# Designing a nanobody against a VOC family protein

How can a binder cover exposed aromatic rings while satisfying the charged groups around them? This site on a VOC family protein from the Terrabacteria group poses that problem, mixing tryptophan, tyrosine and phenylalanine with acidic side chains and an arginine, mostly in loops.

Target sequence: MTIVHGVVFDCADAAALAAFWKDALGWEYRTRRPEEGWVSLQPPGGPAAGFISFGAVPEGKVVKNRVHLDIRPSEGVAWEEERARLEALGATTLQHFEDAHDIMADPEGNEFCLLNPRWY

Starting nanobody: QVQLQESGGGLVQSGGSLRLSCAASRNDLIILAAGWYRQAPGNQRELVASINSLGRTDYVDSVKGRFTISRDIAENTVYLQMNSLNPEDTAVYYCKGLIFRRDPRELYWGKGTQVTVSS

The structures and all changes in binding are computed, and none is confirmed by measurement. Numbering runs sequentially along each chain, without an antibody scheme. Every swap is in the binder, and each variant is compared with the working design, the best so far.

## CDR1 and CDR2 beside the target's tail

What does R56→I do in CDR2?

Prediction: The swap is harmless and is not kept. The arginine only grazes target E75, and isoleucine finds no steady partner, so little seems to be at stake.

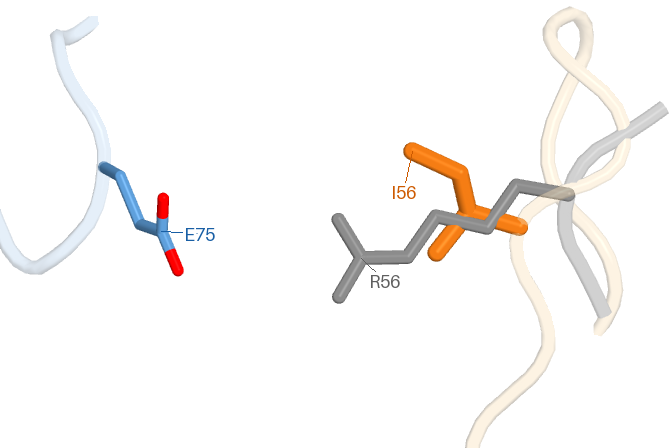
R56→I beside target E75, with the old side chain gray, the new one orange and target residues blue. Each close-up shows one of several predicted models, with close polar atoms joined by dashes; the text goes by what most predictions agree on, which may be fewer bonds.

What if N52→L accompanies R56→I?

Prediction: Affinity falls sharply, and no reliable pose emerges. Since R56→I alone is harmless, N52→L is the likely cause. The asparagine lies against target W119 and Y120, where a similarly sized leucine apparently cannot replace its polar amide.

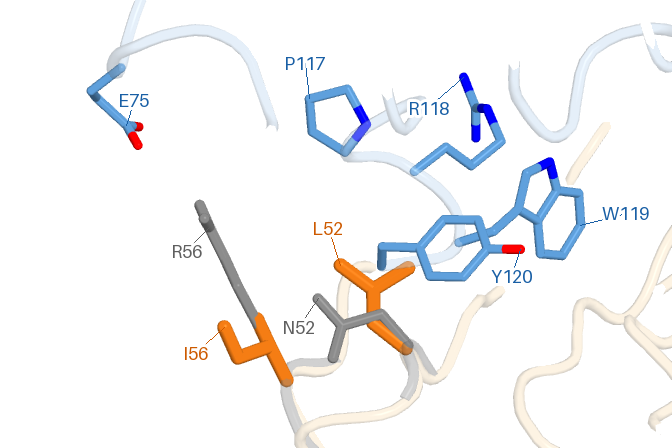
N52→L and R56→I, laid onto the earlier pose, with target E75 and P117 through Y120.

How does A33→W in CDR1 fare with N52→D?

Prediction: The pair is very harmful, leaving the binder's placement uncertain. Both original residues touch target W119. Tryptophan may crowd that ring, or aspartate may bury a charge beside it.

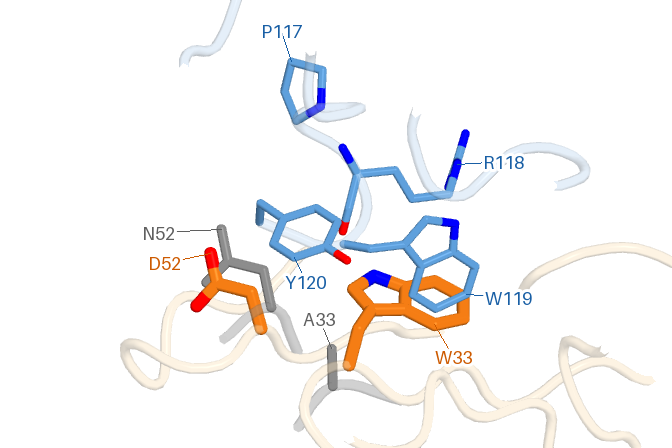
N52→D and A33→W, laid onto the earlier pose, with target P117 through Y120.

What follows from A34→G in CDR1 and D58→E in CDR2?

Prediction: Affinity rises, and both swaps enter the working design. Position 34 brushes target W119 before and after. The longer glutamate just reaches target R118, whereas aspartate has no steady contact, but binder R105 loses its salt bridge to target D70. These contacts do not clearly explain the gain.

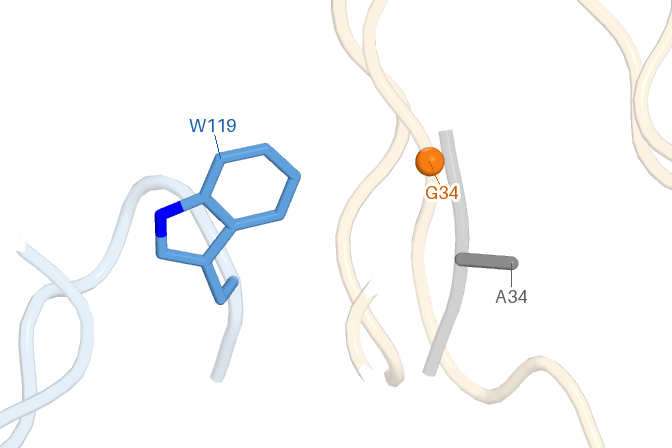
A34→G near target W119.

## The rings of target W119 and Y120

What happens with G35→E, S50→Y and the CDR3 swap K96→G?

Prediction: Together they are harmful. E35 pairs with target R118, Y50 hydrogen-bonds to that residue's backbone, and both touch target W119. However, removing K96 sacrifices its salt bridges to target E98 and D99 and its contact with W119. Binder N52 also loses its hold on target P117 and Y120. The losses may outweigh the additions.

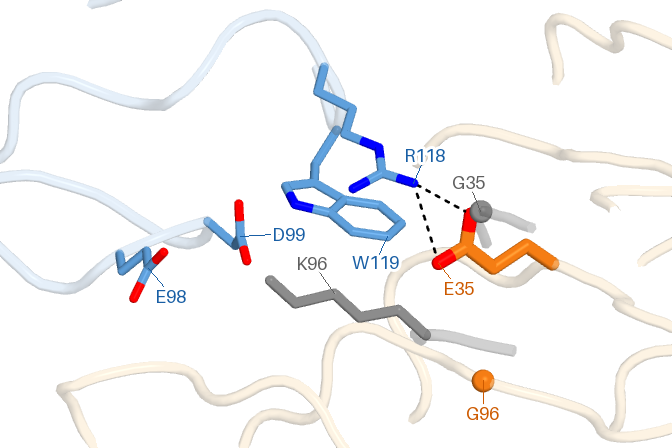
K96→G and G35→E with target E98, D99, R118 and W119.

How do G35→K, L54→N and L107→F affect binding?

Prediction: Affinity drops steeply, with no dependable pose. In the working design, L54 rests against target Y120, L107 against target D99, A100 and W119, and G35 skims W119. Added bulk or lost hydrophobic contact could be responsible.

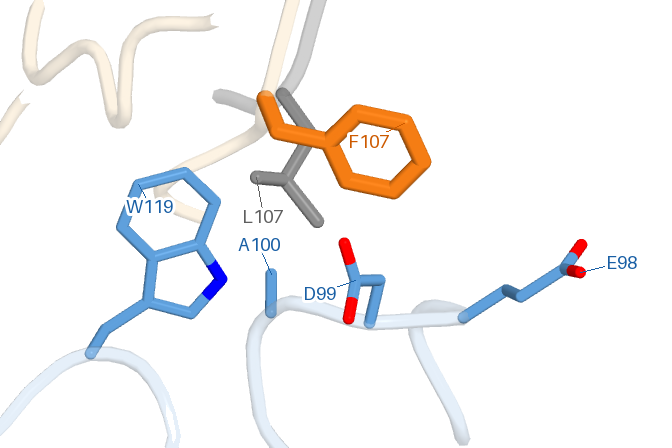
L107→F with target E98, D99, A100 and W119.

What is the effect of I51→R with L98→F?

Prediction: This variant is harmful. Position 51 stays at the fringe of target R118. Binder L98 touches both target W119 and Y120, while phenylalanine keeps only Y120, suggesting that leucine fits this space better.

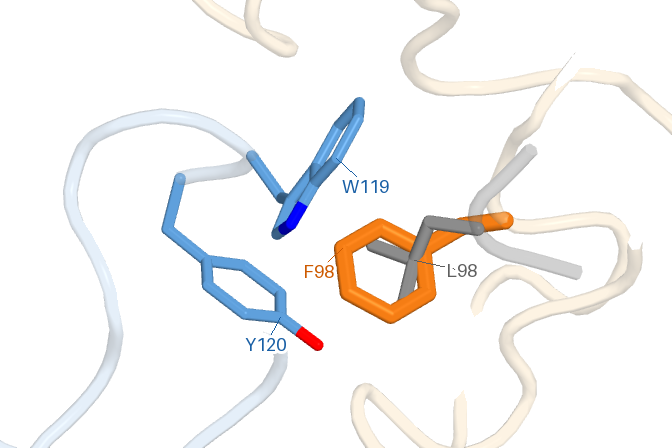
L98→F with target W119 and Y120.

## CDR3 near target F97, and the residues around W119

What does E106→R do in CDR3?

Prediction: The swap is helpful and joins the working design. Glutamate has no steady partner, but arginine lies against target F97. Neighboring binder R105 regains its salt bridge to target D70 and hydrogen-bonds to target Y120. A positive charge plausibly suits both the ring and this acidic region.

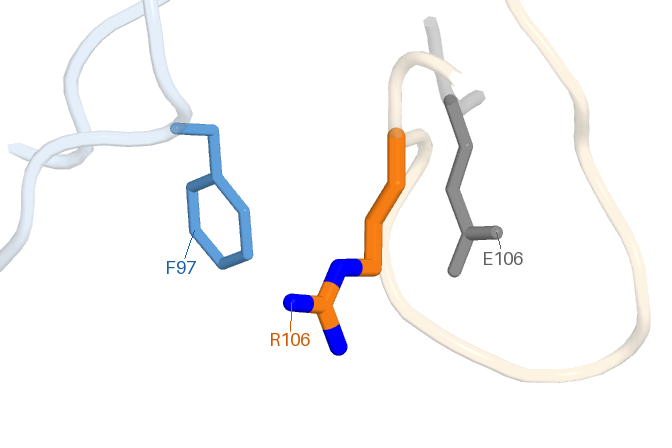
E106→R beside target F97.

What comes of adding a methyl group with G35→A?

Prediction: Affinity holds about level, so glycine stays. Alanine makes fuller contact with target W119, evidently without an appreciable benefit.

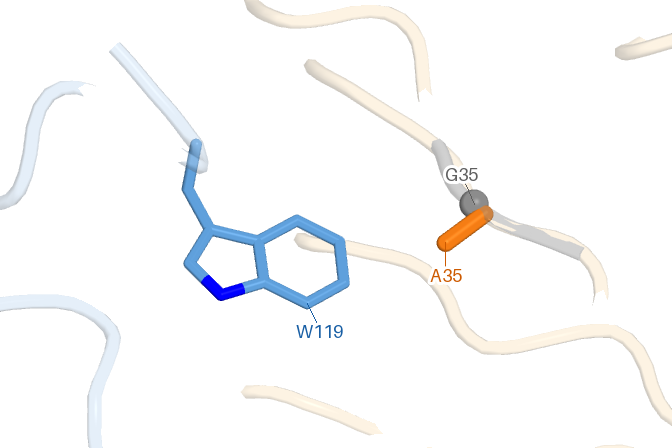
G35→A beside target W119.

How does P104→Y fare?

Prediction: It is harmless, but is not adopted. Proline touches target F97, while tyrosine has no steady contact. That interaction appears dispensable here.

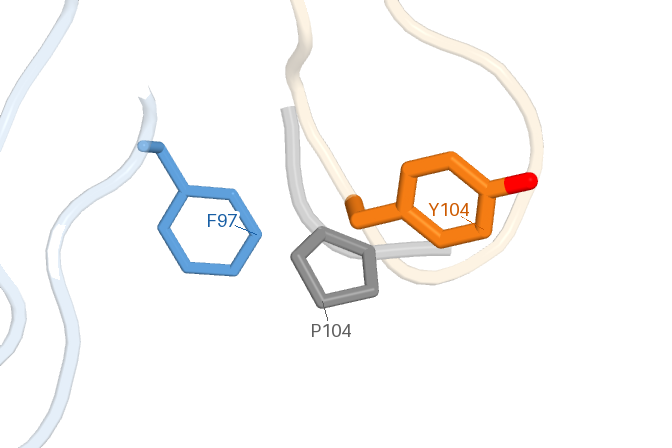
P104→Y near target F97.

What happens when G34→P is paired with N52→V?

Prediction: The combination is severely harmful, and the model cannot settle on a pose. Valine lacks the amide with which N52 can hydrogen-bond to the backbone of target P117. Proline may also strain the binder's backbone near target W119.

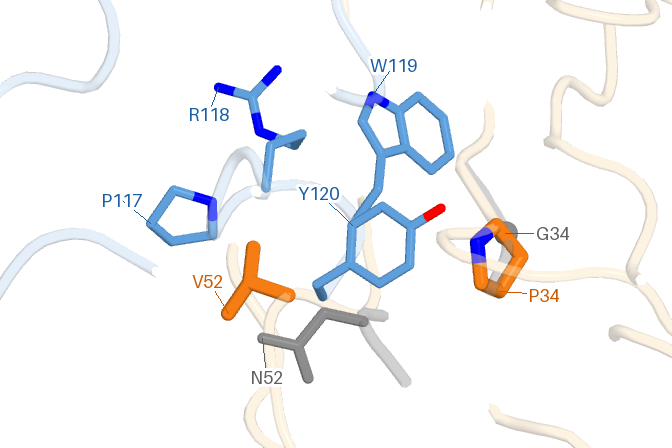
N52→V and G34→P, laid onto the earlier pose, with target P117 through Y120.

What about S53→N with L107→I?

Prediction: Affinity falls a long way. Position 53 keeps its backbone bond to target W119 but loses serine's hydrogen bond to the backbone of target Y120. Isoleucine gives up contact with target E98. Binder N52 also loses its bond to target P117, and binder R105 its packing against Y120, suggesting that modest shape changes spread through the interface.

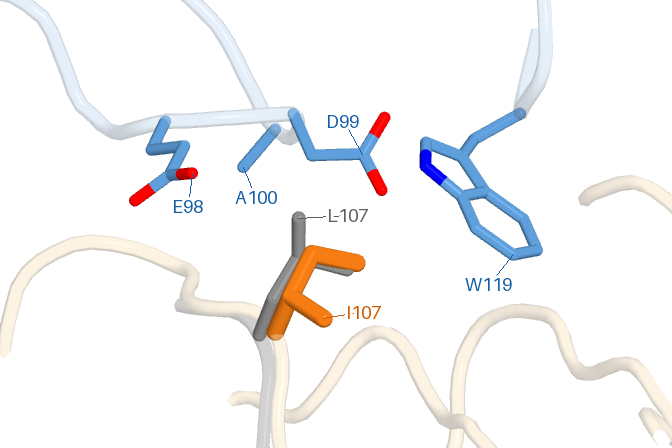
L107→I with target E98, D99, A100 and W119.

## CDR3 and the acidic patch

How does the design respond to S53→A and R105→G?

Prediction: The pair does major harm. Alanine loses the hydrogen bond to target Y120's backbone. Glycine bonds to Y120 through its own backbone but cannot pair with target D70, which now has the like-charged binder D103 nearby. Binder P104 and R106 both leave target F97, so R105 may help position the loop.

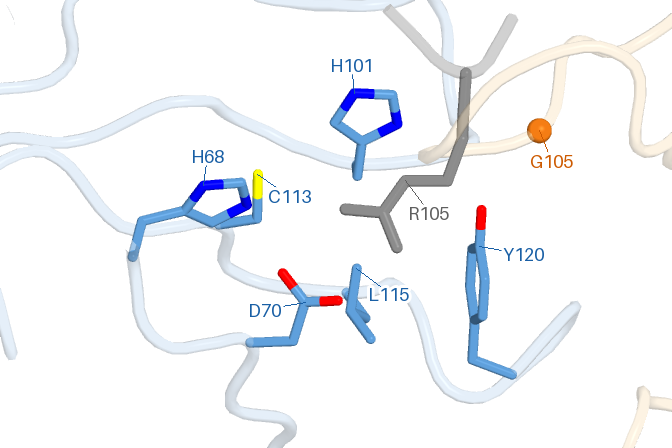
R105→G with target H68, D70, H101, C113, L115 and Y120.

What do S53→K, L98→P and L107→V do together?

Prediction: Affinity falls greatly. K53 touches target Y120 without serine's hydrogen bond, P98 loses Y120, and V107 loses target E98 and D99. Binder R105 also gives up its bonds to target D70 and Y120. New contacts elsewhere apparently fail to compensate.

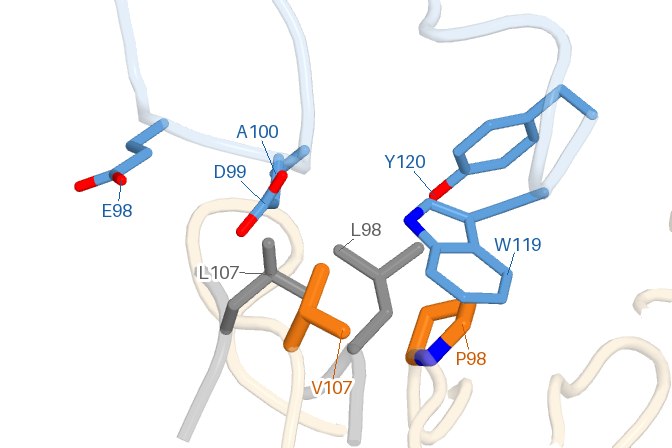
L107→V and L98→P with target E98, D99, A100, W119 and Y120.

What results from R105→L with R106→K?

Prediction: The variant is harmful. Leucine still touches target Y120 but cannot hydrogen-bond to it or pair with target D70. Lysine retains the charge at 106, yet both it and binder P104 lose target F97. Arginine's flat, hydrogen-bonding tip may matter at either position.

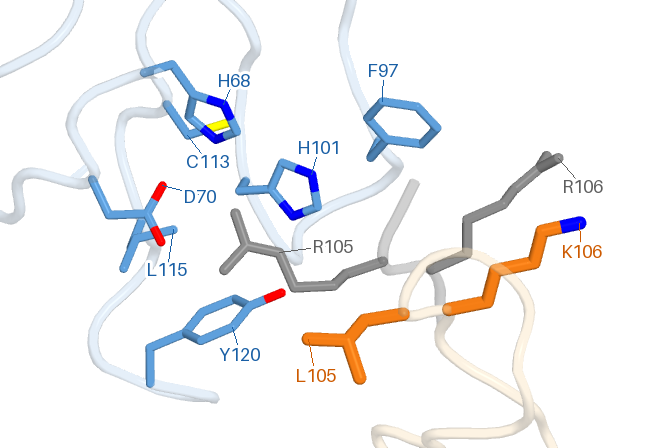
R105→L and R106→K with target H68, D70, F97, H101, C113, L115 and Y120.

What does R106→F do alone?

Prediction: Affinity falls. Phenylalanine still meets target F97, and binder K96 gains a salt bridge to target E98, but binder R105 loses its hydrogen bond to target Y120. Arginine therefore seems to contribute more than ring contact.

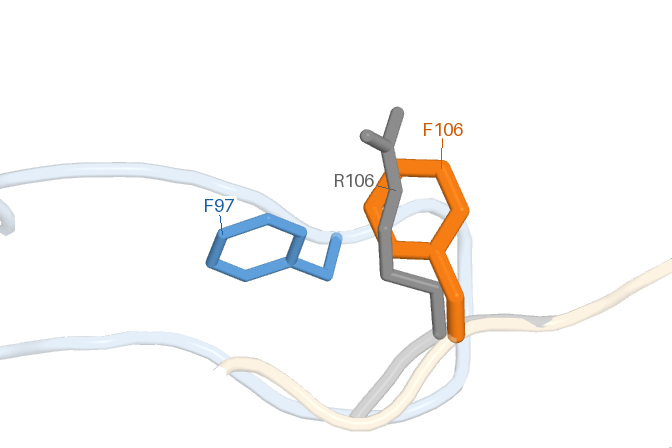
R106→F beside target F97.

## Around target R118 and W119

How do E58→A, K96→H and L98→T fare?

Prediction: They are strongly harmful and yield no trustworthy pose. In the working design, E58 now pairs with target R118, K96 pairs with target D99, and L98 covers target W119 and Y120. Losing charges and hydrophobic surface together could explain the result.

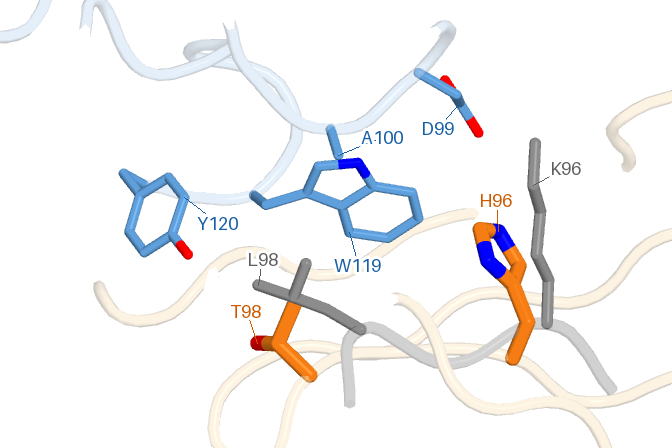
K96→H and L98→T with target D99, A100, W119 and Y120.

What follows from G34→N with N52→F?

Prediction: Affinity drops heavily, and the binding position is unresolved. Phenylalanine cannot reproduce asparagine's bond to target P117 and may crowd target W119 and Y120. The larger residue at 34 could also contribute.

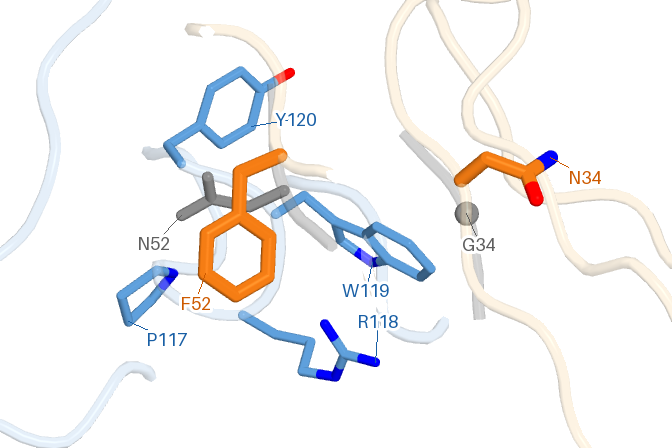
N52→F and G34→N, laid onto the earlier pose, with target P117 through Y120.

What is the effect of L29→E, S50→I and R101→H?

Prediction: The set is helpful and is carried forward. Binder positions 29 and 101 have no steady target contact before or after. Serine only grazes target R118, whereas I50 nestles against R118 and W119. Binder K96 switches from target D99 to E98, and binder L107 leaves D99. Better hydrophobic packing is a plausible explanation, though no swap is tested alone.

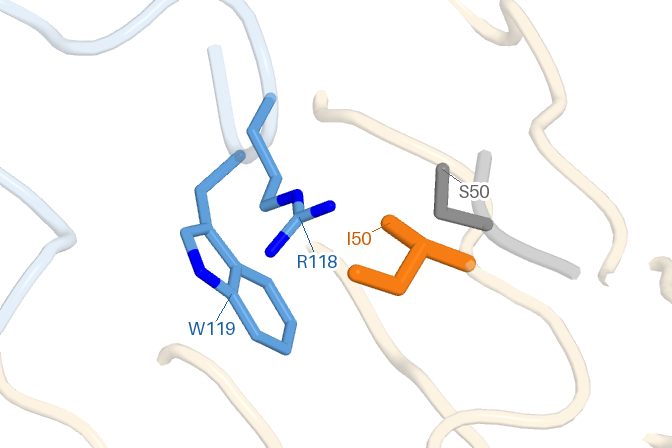
S50→I with target R118 and W119.

## What this target wants from a binder

The best design carries L29→E, A34→G, S50→I, D58→E, R101→H and E106→R. Its modelled interface is confident, and its predicted binding is far better than the starting nanobody's.

Final sequence: QVQLQESGGGLVQSGGSLRLSCAASRNDEIILAGGWYRQAPGNQRELVAIINSLGRTEYVDSVKGRFTISRDIAENTVYLQMNSLNPEDTAVYYCKGLIFHRDPRRLYWGKGTQVTVSS

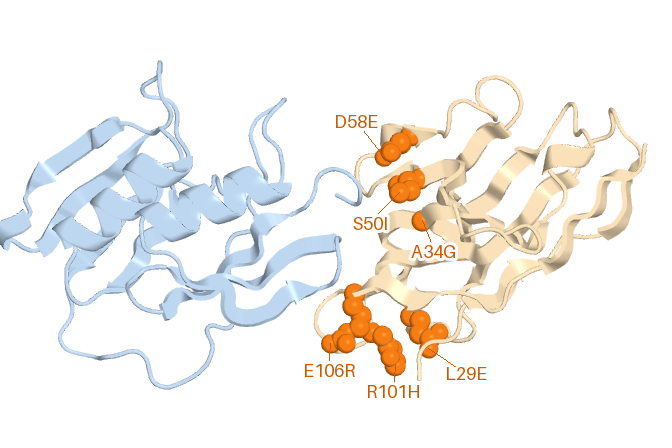
The final complex, with the target pale blue, the binder pale orange and side chains that differ from the start as orange spheres.

The predictions favor a close, largely aliphatic fit around target W119 and Y120, supplied by binder A33, I50, L54, L98 and L107. Small polar residues, binder N52 and S53, hydrogen-bond to the backbone of the same tail. Every variant replacing either is predicted to be much worse, though all contain other swaps.

Around this core, the predictions favor complementary charges: binder R105 for target D70, K96 for target E98 or D99, and E58 for target R118. Arginine at binder position 106, against target F97, has the clearest support, outperforming both glutamate and phenylalanine in single swaps. Binder positions 56 and 104 appear more tolerant.

The models argue against removing the charges at binder positions 96 and 105, reshaping the leucines at 98 and 107, or disturbing the polar pair at 52 and 53. An added contact is not enough to raise predicted affinity, particularly when it comes at the expense of these.